The target is an N-acetyltransferase domain-containing protein: MLDKSIPYKEVWMKRPLHLPVSKQSLPSGFSFQFYQIGDEKAWGEIESSVLEFEDQNEAAAYFQRTFAPYPEKLAQQMLFVVAPNGEKIATCTAWQKQIHAQNYPLFHWLAVKPEYQGLGVAKALVAHTLMLFQTLMKEEPTVYLHTQTWSHDAISLYEKYDFSLMSHNLNGTVNDDYPTVVQILNKLKT

The starting binder is an antibody Fv, numbered sequentially along its heavy (HC) and light (LC) chains: VH: QVQLVQSGAEVKKPGASVKVSCKGSGYTFRAYDMHWVRQAPGQRLEWIGEIDPYFKLARYNQKFKGRVTLTVDISASTAYMELSSLRSEDTAVYYCARVAEYHNAMTIWGQGTLVTVSS VL: DVVMTQSPLSLPVTPGEPASISCRSSQSVLNSYGKNLLNWYLQKPGQSPQLLIYGASNRASGVPDRFSGSGSGTDFTLKISRVEAEDVGVYYCMQSLEVPHTFGQGTKVEIK

A model of the two together, with the target as the first chain:
Amino acid sequence: MLDKSIPYKEVWMKRPLHLPVSKQSLPSGFSFQFYQIGDEKAWGEIESSVLEFEDQNEAAAYFQRTFAPYPEKLAQQMLFVVAPNGEKIATCTAWQKQIHAQNYPLFHWLAVKPEYQGLGVAKALVAHTLMLFQTLMKEEPTVYLHTQTWSHDAISLYEKYDFSLMSHNLNGTVNDDYPTVVQILNKLKT
Amino acid sequence: QVQLVQSGAEVKKPGASVKVSCKGSGYTFRAYDMHWVRQAPGQRLEWIGEIDPYFKLARYNQKFKGRVTLTVDISASTAYMELSSLRSEDTAVYYCARVAEYHNAMTIWGQGTLVTVSS
Amino acid sequence: DVVMTQSPLSLPVTPGEPASISCRSSQSVLNSYGKNLLNWYLQKPGQSPQLLIYGASNRASGVPDRFSGSGSGTDFTLKISRVEAEDVGVYYCMQSLEVPHTFGQGTKVEIK
């Protein structure tokens, strides 16, 4: 859930890929499922439910530009969580981006529908996605993510899984928001 | 709804620089590429470049690459185009435009910013 | 760079009559997925450009059905089945397959 009551500031985080990941099980009756053809609708619903997109049409357009060209990757790298009623209620993608011929593993688009938050779904999804990186991209040293201060609950979860703040953007430039991010996050811990 | 609002007109001398801003609203700014296009008086539209605001990666028309810089401030939902070493032939209306479809079709356009370069 | 060539460059029309604009690219704009990365824009007097057609033949949201696009590879056509007064302006084709993306010269449509 986004907390829009605080200043919006960009956050980059990184984690050593090879650090052991604490295993976390889904709640009873929930299961993991990789992307299947047609799941772009579920992806858009999940991401729109947490206010990442203004509406599902925006989410669908983003999916078509970003993910739809890579169906074999989606089938192996885009995870969903399925509730006991068969509904897909959470997602995260073990993605990657090349910048100047360097490959950057990217922990990408974590979201859990609001009505399913607080059940340990997010923890299980983070753990399982990190283990995917360890299997699929074992030669890479580091996993990265981009988020922002409105997702500070998620940032706390990422820190628990050994992600740490970066002072720089992925392209190597300074993140001008970094000092303010540190101030905001420290204030929220008190 | 979805809007792109650009900074106001500029008058510059040859050799100066100009920085045009483009503020987006009504959409997830980091999720959509921003393009820049210009139009000199009586001339065709000319693509300048594009920026991926998520990764802050730009691609440029090589005609402008040495003189143009595209940047973003995601916290302010604002894209910037800076053009340096201005010449009289750089006199044009400069547009920002958002791409929402996989055809790289520019579906939302800013209102345009007139940059006049004269001595 | 991919050169986009439009014809005619000037198109005076009588309201109610059809209009047709040709666009030719110096190389194919068909991508490896079978999609033509060819878009049409209208710039009305004093306004920003607006998207009419994307992918050679798909009307953008809110565009009247009197506008249609056709063609593939290197040869494309925009048709207006019945020109209305509001259709005056400059029409541009644009290829978006290759960087830099490039526009045609424009076709000025005006009422006789």
């Amino acid at each position: 859930m986004l907390d829009k009551s605080i200043p919006y500031k960009e956050v980059w985080m990184k984690r050593p890929l090879h650090l052991p990941v604490s295993k976390q099980s889904l709640p009873s009756g929930f299961s993991f499922q990789f992307y299947q053809i047609g799941d772009e609708k579920a992806w858009g619903e999940i991401e729109s439910s947490v206010l990442e997109f203004e509406d599902q049409n925006e989410a669908a357009a983003y999916f078509q530009r970003t993910f739809a060209p890579y169906p074999e990757k989606l089938a192996q790298q885009m995870l969903f969580v399925v509730a006991p009623n068969g509904e897909k209620i959470a997602t995260c993608t073990a993605w990657q981006k090349q910048i100047h011929a360097q490959n950057y593993p990217l922990f990408h688009w974590l979201a859990v529908k609001p009505e399913y938050q607080g059940l340990g779904v997010a923890k299980a999804l983070v753990a399982h996605t990190l283990m995917l990186f360890q299997t699929l991209m074992k030669e890479e040293p580091t996993v990265y993510l981009h988020t922002q201060t409105w997702s500070h609950d998620a940032i706390s979860l990422y820190e628990k899984y050994d992600f740490s703040l970066m002072s720089h953007n992925l392209n190597g430039t300074v993140n001008d928001d970094y000092p303010t991010v540190v101030q905001i996050l420290n204030k929220l811990k008190t | 709804q979805v809007q792109l609002v650009q900074s106001g007109a500029e008058v510059k001398k040859p050799g100066a620089s100009v920085k045009v801003s483009c503020k987006g609203s009504g959409y997830t700014f980091r999720a959509y590429d921003m393009h820049w296009v210009r139009q000199a008086p009586g001339q065709r539209l000319e693509w300048i470049g594009e920026i991926d605001p998520y990764f802050k990666l730009a691609r440029y028309n090589q005609k402008f690459k040495g003189r143009v810089t595209l940047t973003v401030d995601i916290s302010a939902s604002t894209a910037y185009m800076e053009l340096s070493s201005l010449r009289s032939e750089d006199t044009a209306v400069y547009y920002c435009a958002r791409v929402a479809e996989y055809h790289n079709a520019m579906t939302i356009w800013g209102q345009g910013t007139l940059v006049t370069v004269s001595s | 760079d991919v050169v986009m060539t439009q014809s005619p460059l000037s198109l005076p029309v009588t309201p109610g009559e059809p209009a047709s604009i040709s666009c030719r690219s110096s190389q194919s704009v068909l991508n490896s997925y079978g999609k033509n990365l060819l878009n049409w824009y209208l710039q009305k007097p004093g306004q920003s450009p607006q998207l009419l057609i994307y992918g050679a033949s798909n009307r953008a949201s809110g565009v009247p059905d009197r506008f249609s696009g056709s063609g593939s590879g290197t040869d494309f056509t925009l048709k207006i089945s019945r020109v209305e007064a509001e259709d005056v302006g400059v029409y541009y084709c644009m290829q978006s397959l290759e960087v830099p993306h490039t526009f045609g010269q424009g076709t000025k449509v005006e009422i006789k």

Every structure and every effect on binding described here comes from computation, not experiment.

## Variant 1: HC Ala31 to Phe

The HC Ala31 to Phe variant is a keeper, predicted to bind far better than the start. In CDR-H1, the alanine rests against target Phe53 and Tyr62, and its backbone hydrogen bonds to target Arg65. Phenylalanine keeps all of this and also reaches target Glu58 and Trp109, probably filling an aromatic hollow too big for a methyl group.

The binder also shifts. HC Asp52 gains a salt bridge to target Lys97, HC Phe55 meets target His108, and HC Thr28 moves its hydrogen bond from target Glu52 to Glu58. In exchange, HC Arg30 loses its salt bridge to target Glu52, and HC Tyr32 its hydrogen bond to the target Glu58 backbone. This variant becomes the template, the best design so far, on which the next edit is made.

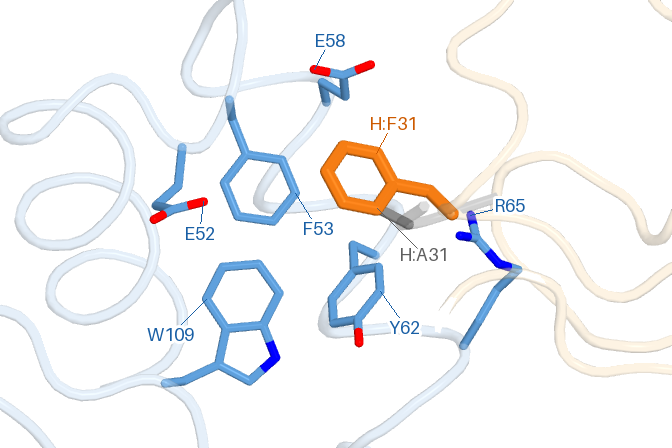
HC Ala31 to Phe, with the old side chain in gray, the new one in orange, and target residues including Phe53, Glu58, Tyr62 and Trp109 in blue. Throughout, dashed lines are the polar contacts of just the one model drawn; a bond that most other predictions lack is treated as absent in the text.

## Variant 2: HC Lys56 to Asn

According to the prediction, HC Lys56 to Asn makes the binder better at holding the target. This CDR-H2 position gives up a salt bridge with target Glu10 but keeps its backbone hydrogen bond to target Asn171. Elsewhere, HC Tyr54 settles against target Trp109, HC Asn104 meets target Arg65, and HC Arg30 hydrogen bonds to the target Glu52 backbone. These gains may outweigh the bridge, since charged groups must shed water to pair up. The edit joins the template.

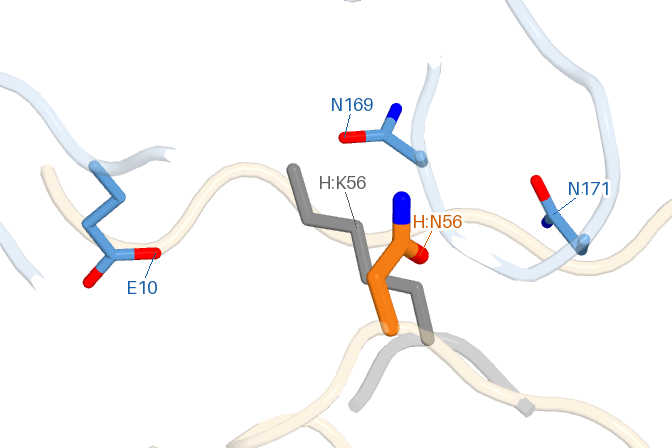
HC Lys56 to Asn, with target Glu10, Asn169 and Asn171.

## Variant 3: HC Val99 to Lys

Let's talk about HC Val99 to Lys. It hurts predicted binding. Both side chains only graze target Arg65 from CDR-H3, and HC Leu57 even gains contact with target Trp12, so the contacts do not explain the loss. A long, positive side chain may sit poorly in this loop or near the arginine. The template keeps valine.

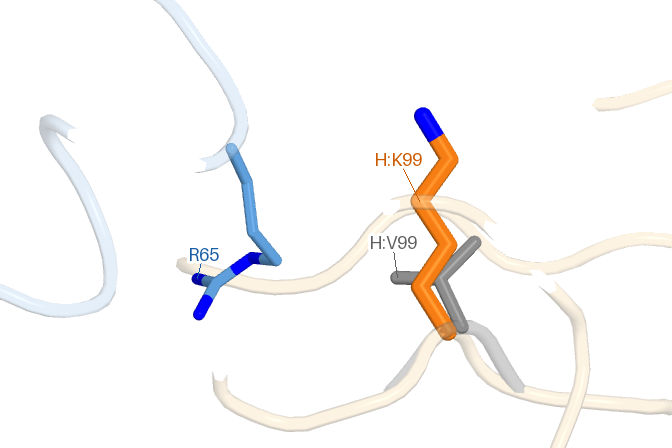
HC Val99 to Lys, with target Arg65.

## Variant 4: HC Leu57 to Phe

The HC Leu57 to Phe variant is one to drop, as it is predicted to bind worse. The CDR-H2 leucine lies against target Lys97, Ile99 and Leu170. Phenylalanine keeps these partners and adds target Trp12. Touching more need not mean fitting better, and the rigid ring may crowd a space that suits leucine.

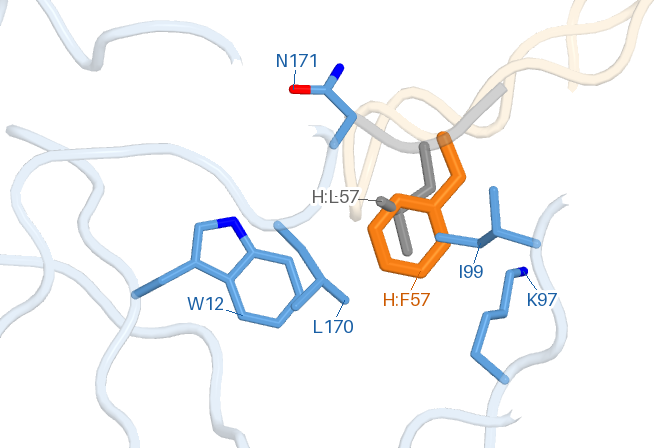
HC Leu57 to Phe, with target Trp12, Lys97, Ile99 and Leu170.

## Variant 5: HC Phe31 to Ala

According to the prediction, HC Phe31 to Ala makes the binder far worse at holding the target. The template's ring nestles among target Phe53, Glu58 and Tyr62, and without it the binder cannot be placed reliably. This reversal agrees with the first variant in suggesting that the ring is an anchor. Phenylalanine stays.

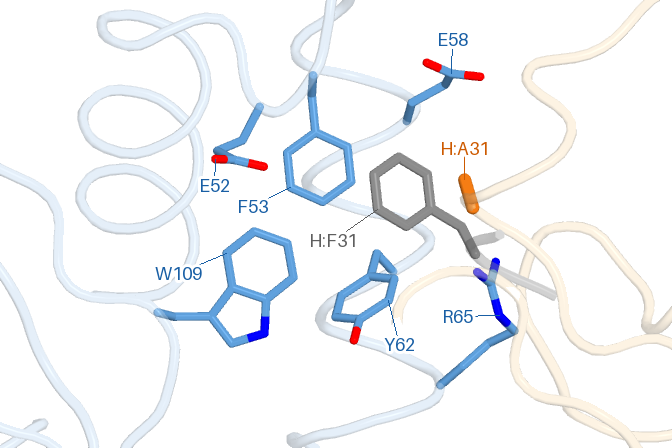
HC Phe31 to Ala, with target Phe53, Glu58, Tyr62 and Arg65.

## Variant 6: HC Glu101 to Asp

Consider HC Glu101 to Asp. It badly hurts predicted binding. The CDR-H3 glutamate hydrogen bonds to target Arg65 through its backbone, whereas the aspartate variant yields no trustworthy complex. Aspartate has the same charge and backbone atoms, so that contact alone cannot explain the result. Perhaps the shorter side chain changes the loop's preferred shape. The template is unchanged.

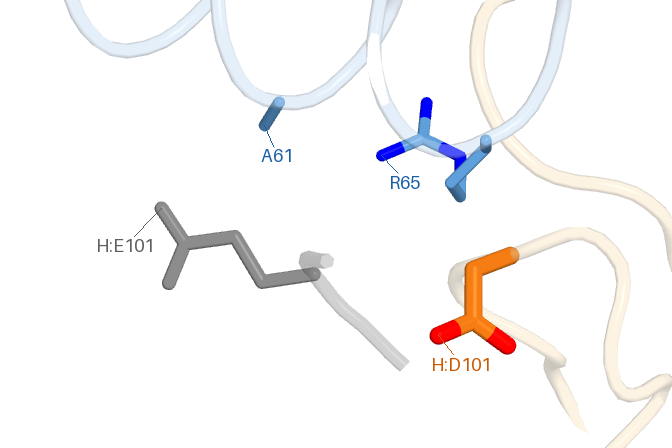
HC Glu101 to Asp, with the variant laid onto the template's pose beside target Ala61 and Arg65.

## Variant 7: HC Val99 to Ala

The HC Val99 to Ala variant is dropped, with far worse predicted binding. Valine's light touch on target Arg65 disappears, and HC Asn104 stops resting against that arginine, although HC Arg30 gains a salt bridge to target Glu52. Since both lysine and alanine fare worse, valine's compact, branched shape may support CDR-H3 so that its neighbors can reach the target.

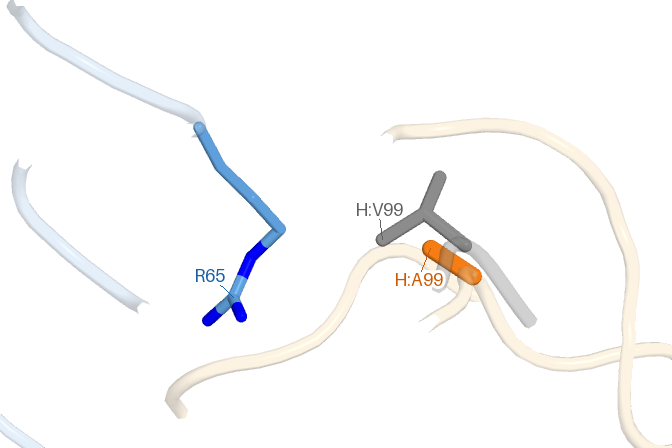
HC Val99 to Ala, with target Arg65.

## Variant 8: HC Tyr54 to Leu, Val99 to Asp and Tyr102 to Leu

According to the prediction, combining HC Tyr54 to Leu, HC Val99 to Asp and HC Tyr102 to Leu leaves the binder with a far weaker hold. In the template, HC Tyr54 lies against target His108 and Trp109, HC Tyr102 against target Ala61 and Gln64, and HC Val99 brushes target Arg65. The variant's placement is too uncertain to read contacts from. Losing two rings and adding a charge could each matter, so no single edit takes the blame. None is kept.

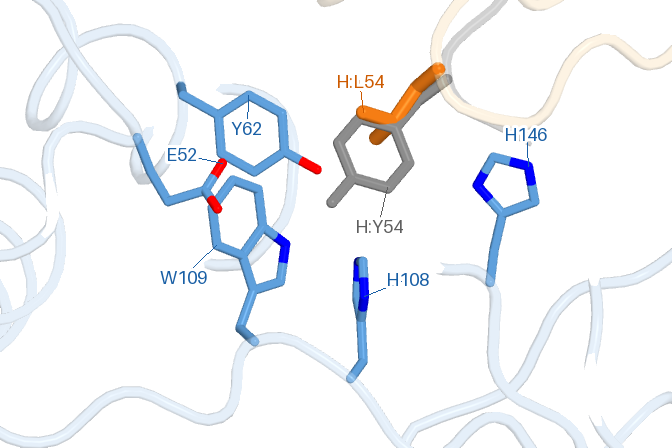
HC Tyr54 to Leu, with target Tyr62, His108, Trp109 and His146.

## Variant 9: HC Tyr54 to Met, Phe55 to Leu and Thr107 to Gly

Let's take HC Tyr54 to Met, HC Phe55 to Leu and HC Thr107 to Gly together. They help predicted binding. In CDR-H2, HC Met54 keeps the contact with target Trp109 and trades target His108 for Tyr62. HC Leu55 also leaves target His108, while retaining target Trp12, Lys97, Leu106 and His146. HC position 107, in CDR-H3, has no lasting contact before or after.

Elsewhere, HC Arg30 loses its hydrogen bond to the target Glu52 backbone, and LC Tyr33 leaves target Pro69. Slimmer hydrophobic side chains may fit this patch better than two rings, but the glycine could also contribute through loop shape. All three edits enter the template, their separate effects unknown.

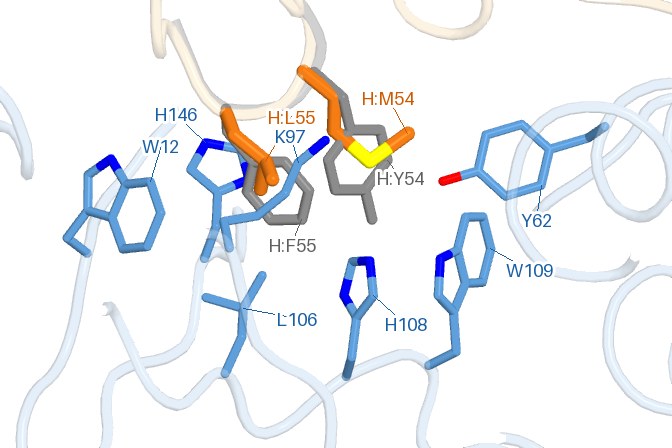
HC Tyr54 to Met and HC Phe55 to Leu, with target Trp12, Tyr62, Lys97, Leu106, His108, Trp109 and His146.

## Variant 10: HC Arg30 to Lys

The HC Arg30 to Lys variant brings no real gain or loss in predicted binding. The CDR-H1 arginine only skims target Glu52, and lysine skims target Tyr8 instead, while HC Glu101 picks up contact with target Ala61. Swapping one lightly engaged positive side chain for another seems to matter little. The template keeps arginine.

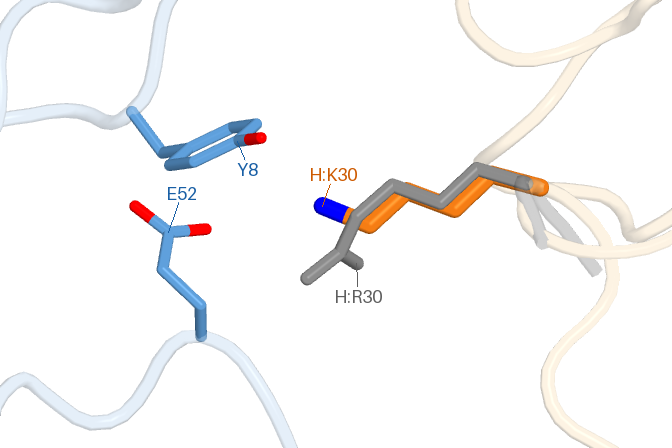
HC Arg30 to Lys, with target Tyr8 and Glu52.

## Variant 11: HC Tyr32 to Asn

According to the prediction, HC Tyr32 to Asn makes the binder far worse at holding the target. The CDR-H1 tyrosine lies against target Arg65, and asparagine offers a hydrogen bond instead. HC Gln62 also gains one to target His100. However, HC Glu101 loses its backbone bond to target Arg65, HC Met54 leaves target Tyr62, and HC Tyr102 leaves target Ala61. The broad ring may hold the arginine where the rest of the interface needs it. Tyrosine stays.

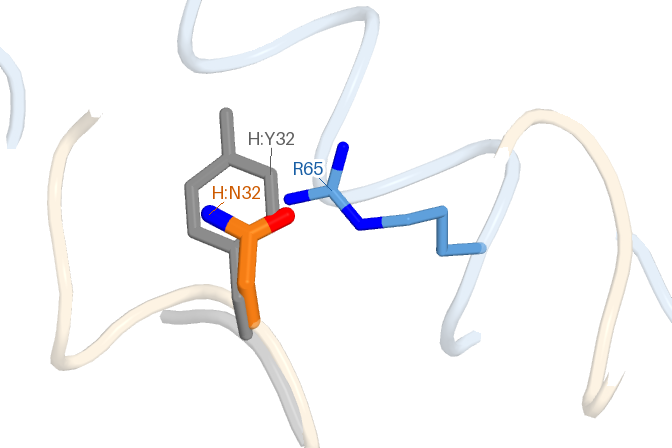
HC Tyr32 to Asn, with target Arg65.

## Variant 12: HC Arg30 to Val, HC Tyr32 to Gln and LC Tyr33 to Met

Let's talk about HC Arg30 to Val, HC Tyr32 to Gln and LC Tyr33 to Met. Together they greatly weaken predicted binding. The edits replace an arginine that hardly reaches target Glu52, the ring against target Arg65, and a CDR-L1 ring covering target Tyr70, Pro71 and Glu72. No dependable binding arrangement emerges. The previous variant makes HC position 32 a suspect, but the effects cannot be separated. The template stands.

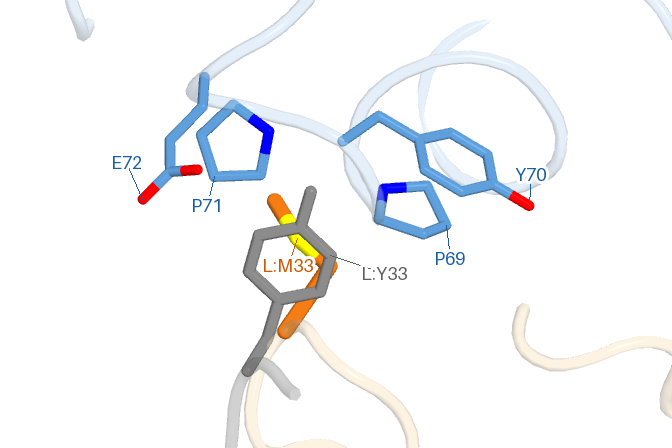
LC Tyr33 to Met, with target Pro69, Tyr70, Pro71 and Glu72.

## Variant 13: HC Tyr32 to Glu

The HC Tyr32 to Glu variant is one to drop, predicted to bind far worse. Like tyrosine, glutamate lies along target Arg65, and it adds a salt bridge. HC His103 also gains contacts with target Pro69 and the Arg65 backbone. Yet HC Phe31 and HC Glu101 lose their backbone bonds to that arginine, the like charge of HC Arg98 now sits near it, and HC Met54 leaves target Tyr62. As with asparagine, a direct polar bond seems to come at the expense of the surrounding network.

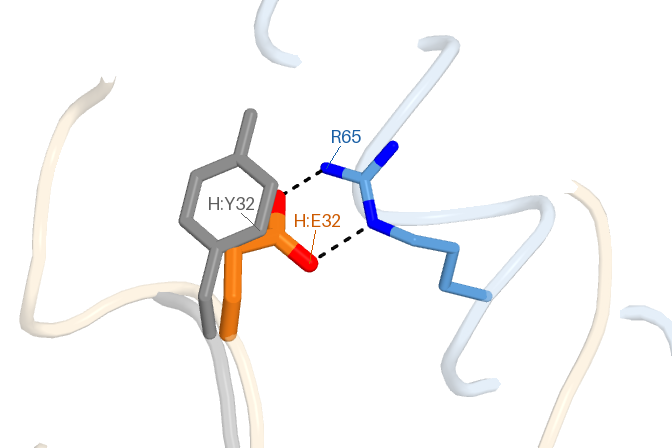
HC Tyr32 to Glu, with target Arg65.

## Variant 14: HC Tyr102 to Pro

According to the prediction, HC Tyr102 to Pro greatly loosens the binder's hold. The tyrosine rests on the target helix at Ala61 and Gln64, whereas proline meets target Pro69. HC Glu101 and HC Asn104 both lose their contacts with target Arg65. New contacts from HC Arg30 to target Glu52 and from HC Leu57 to target Trp12 do not compensate. Proline restricts the backbone as well as removing the aromatic ring, so it probably reshapes CDR-H3. The edit is not kept.

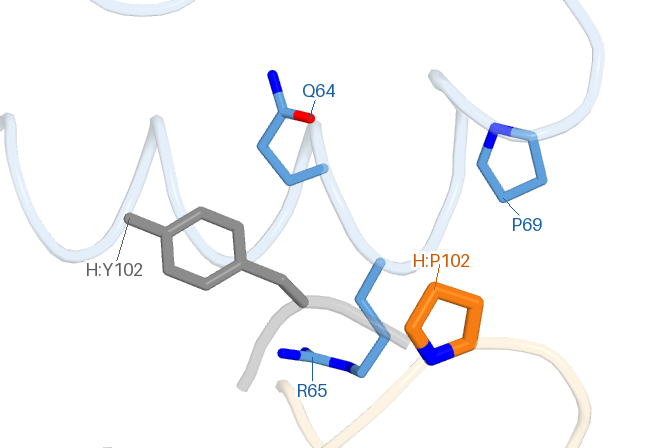
HC Tyr102 to Pro, with the template laid onto the variant's pose beside target Gln64, Arg65 and Pro69.

## The resulting design

Variant 9 is the best overall, with a confidently modelled interface and far better predicted binding than the start. It carries HC Ala31 to Phe, Tyr54 to Met, Phe55 to Leu, Lys56 to Asn and Thr107 to Gly.

Its sequence is: VH: QVQLVQSGAEVKKPGASVKVSCKGSGYTFRFYDMHWVRQAPGQRLEWIGEIDPMLNLARYNQKFKGRVTLTVDISASTAYMELSSLRSEDTAVYYCARVAEYHNAMGIWGQGTLVTVSS VL: DVVMTQSPLSLPVTPGEPASISCRSSQSVLNSYGKNLLNWYLQKPGQSPQLLIYGASNRASGVPDRFSGSGSGTDFTLKISRVEAEDVGVYYCMQSLEVPHTFGQGTKVEIK

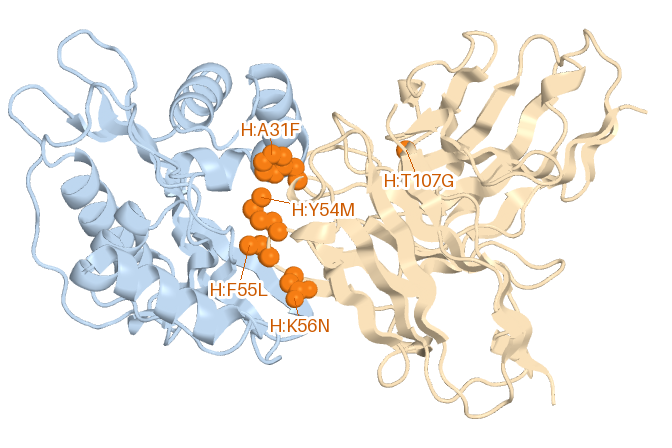
The whole final complex, with the target in pale blue, the binder in pale orange, and side chains that differ from the start as orange spheres.

## What this target wants

The predictions favor an aromatic anchor, HC Phe31, among target Phe53, Glu58, Tyr62 and Trp109. In CDR-H2 they favor medium-sized hydrophobic side chains: HC Leu57, along with HC Met54 and Leu55, which are supported only as a set with HC Gly107. Neutral asparagine is preferred to lysine at HC position 56. Polar links join HC Asp52 to target Lys97 and HC Thr28 to target Glu58, while LC Tyr33 covers target Tyr70, Pro71 and Glu72.

They also favor an intact cradle around target Arg65, formed by the HC Tyr32 ring, HC Asn104, and the backbones of HC Phe31 and Glu101, with HC Val99 and Tyr102 nearby. They disfavor alanine at HC position 31, small polar or acidic replacements for HC Tyr32, and phenylalanine at HC position 57. In CDR-H3, they argue against shrinking or charging HC Val99, shortening HC Glu101, or putting proline at HC position 102. Here, a new hydrogen bond or salt bridge is not expected to repay disturbing that cradle.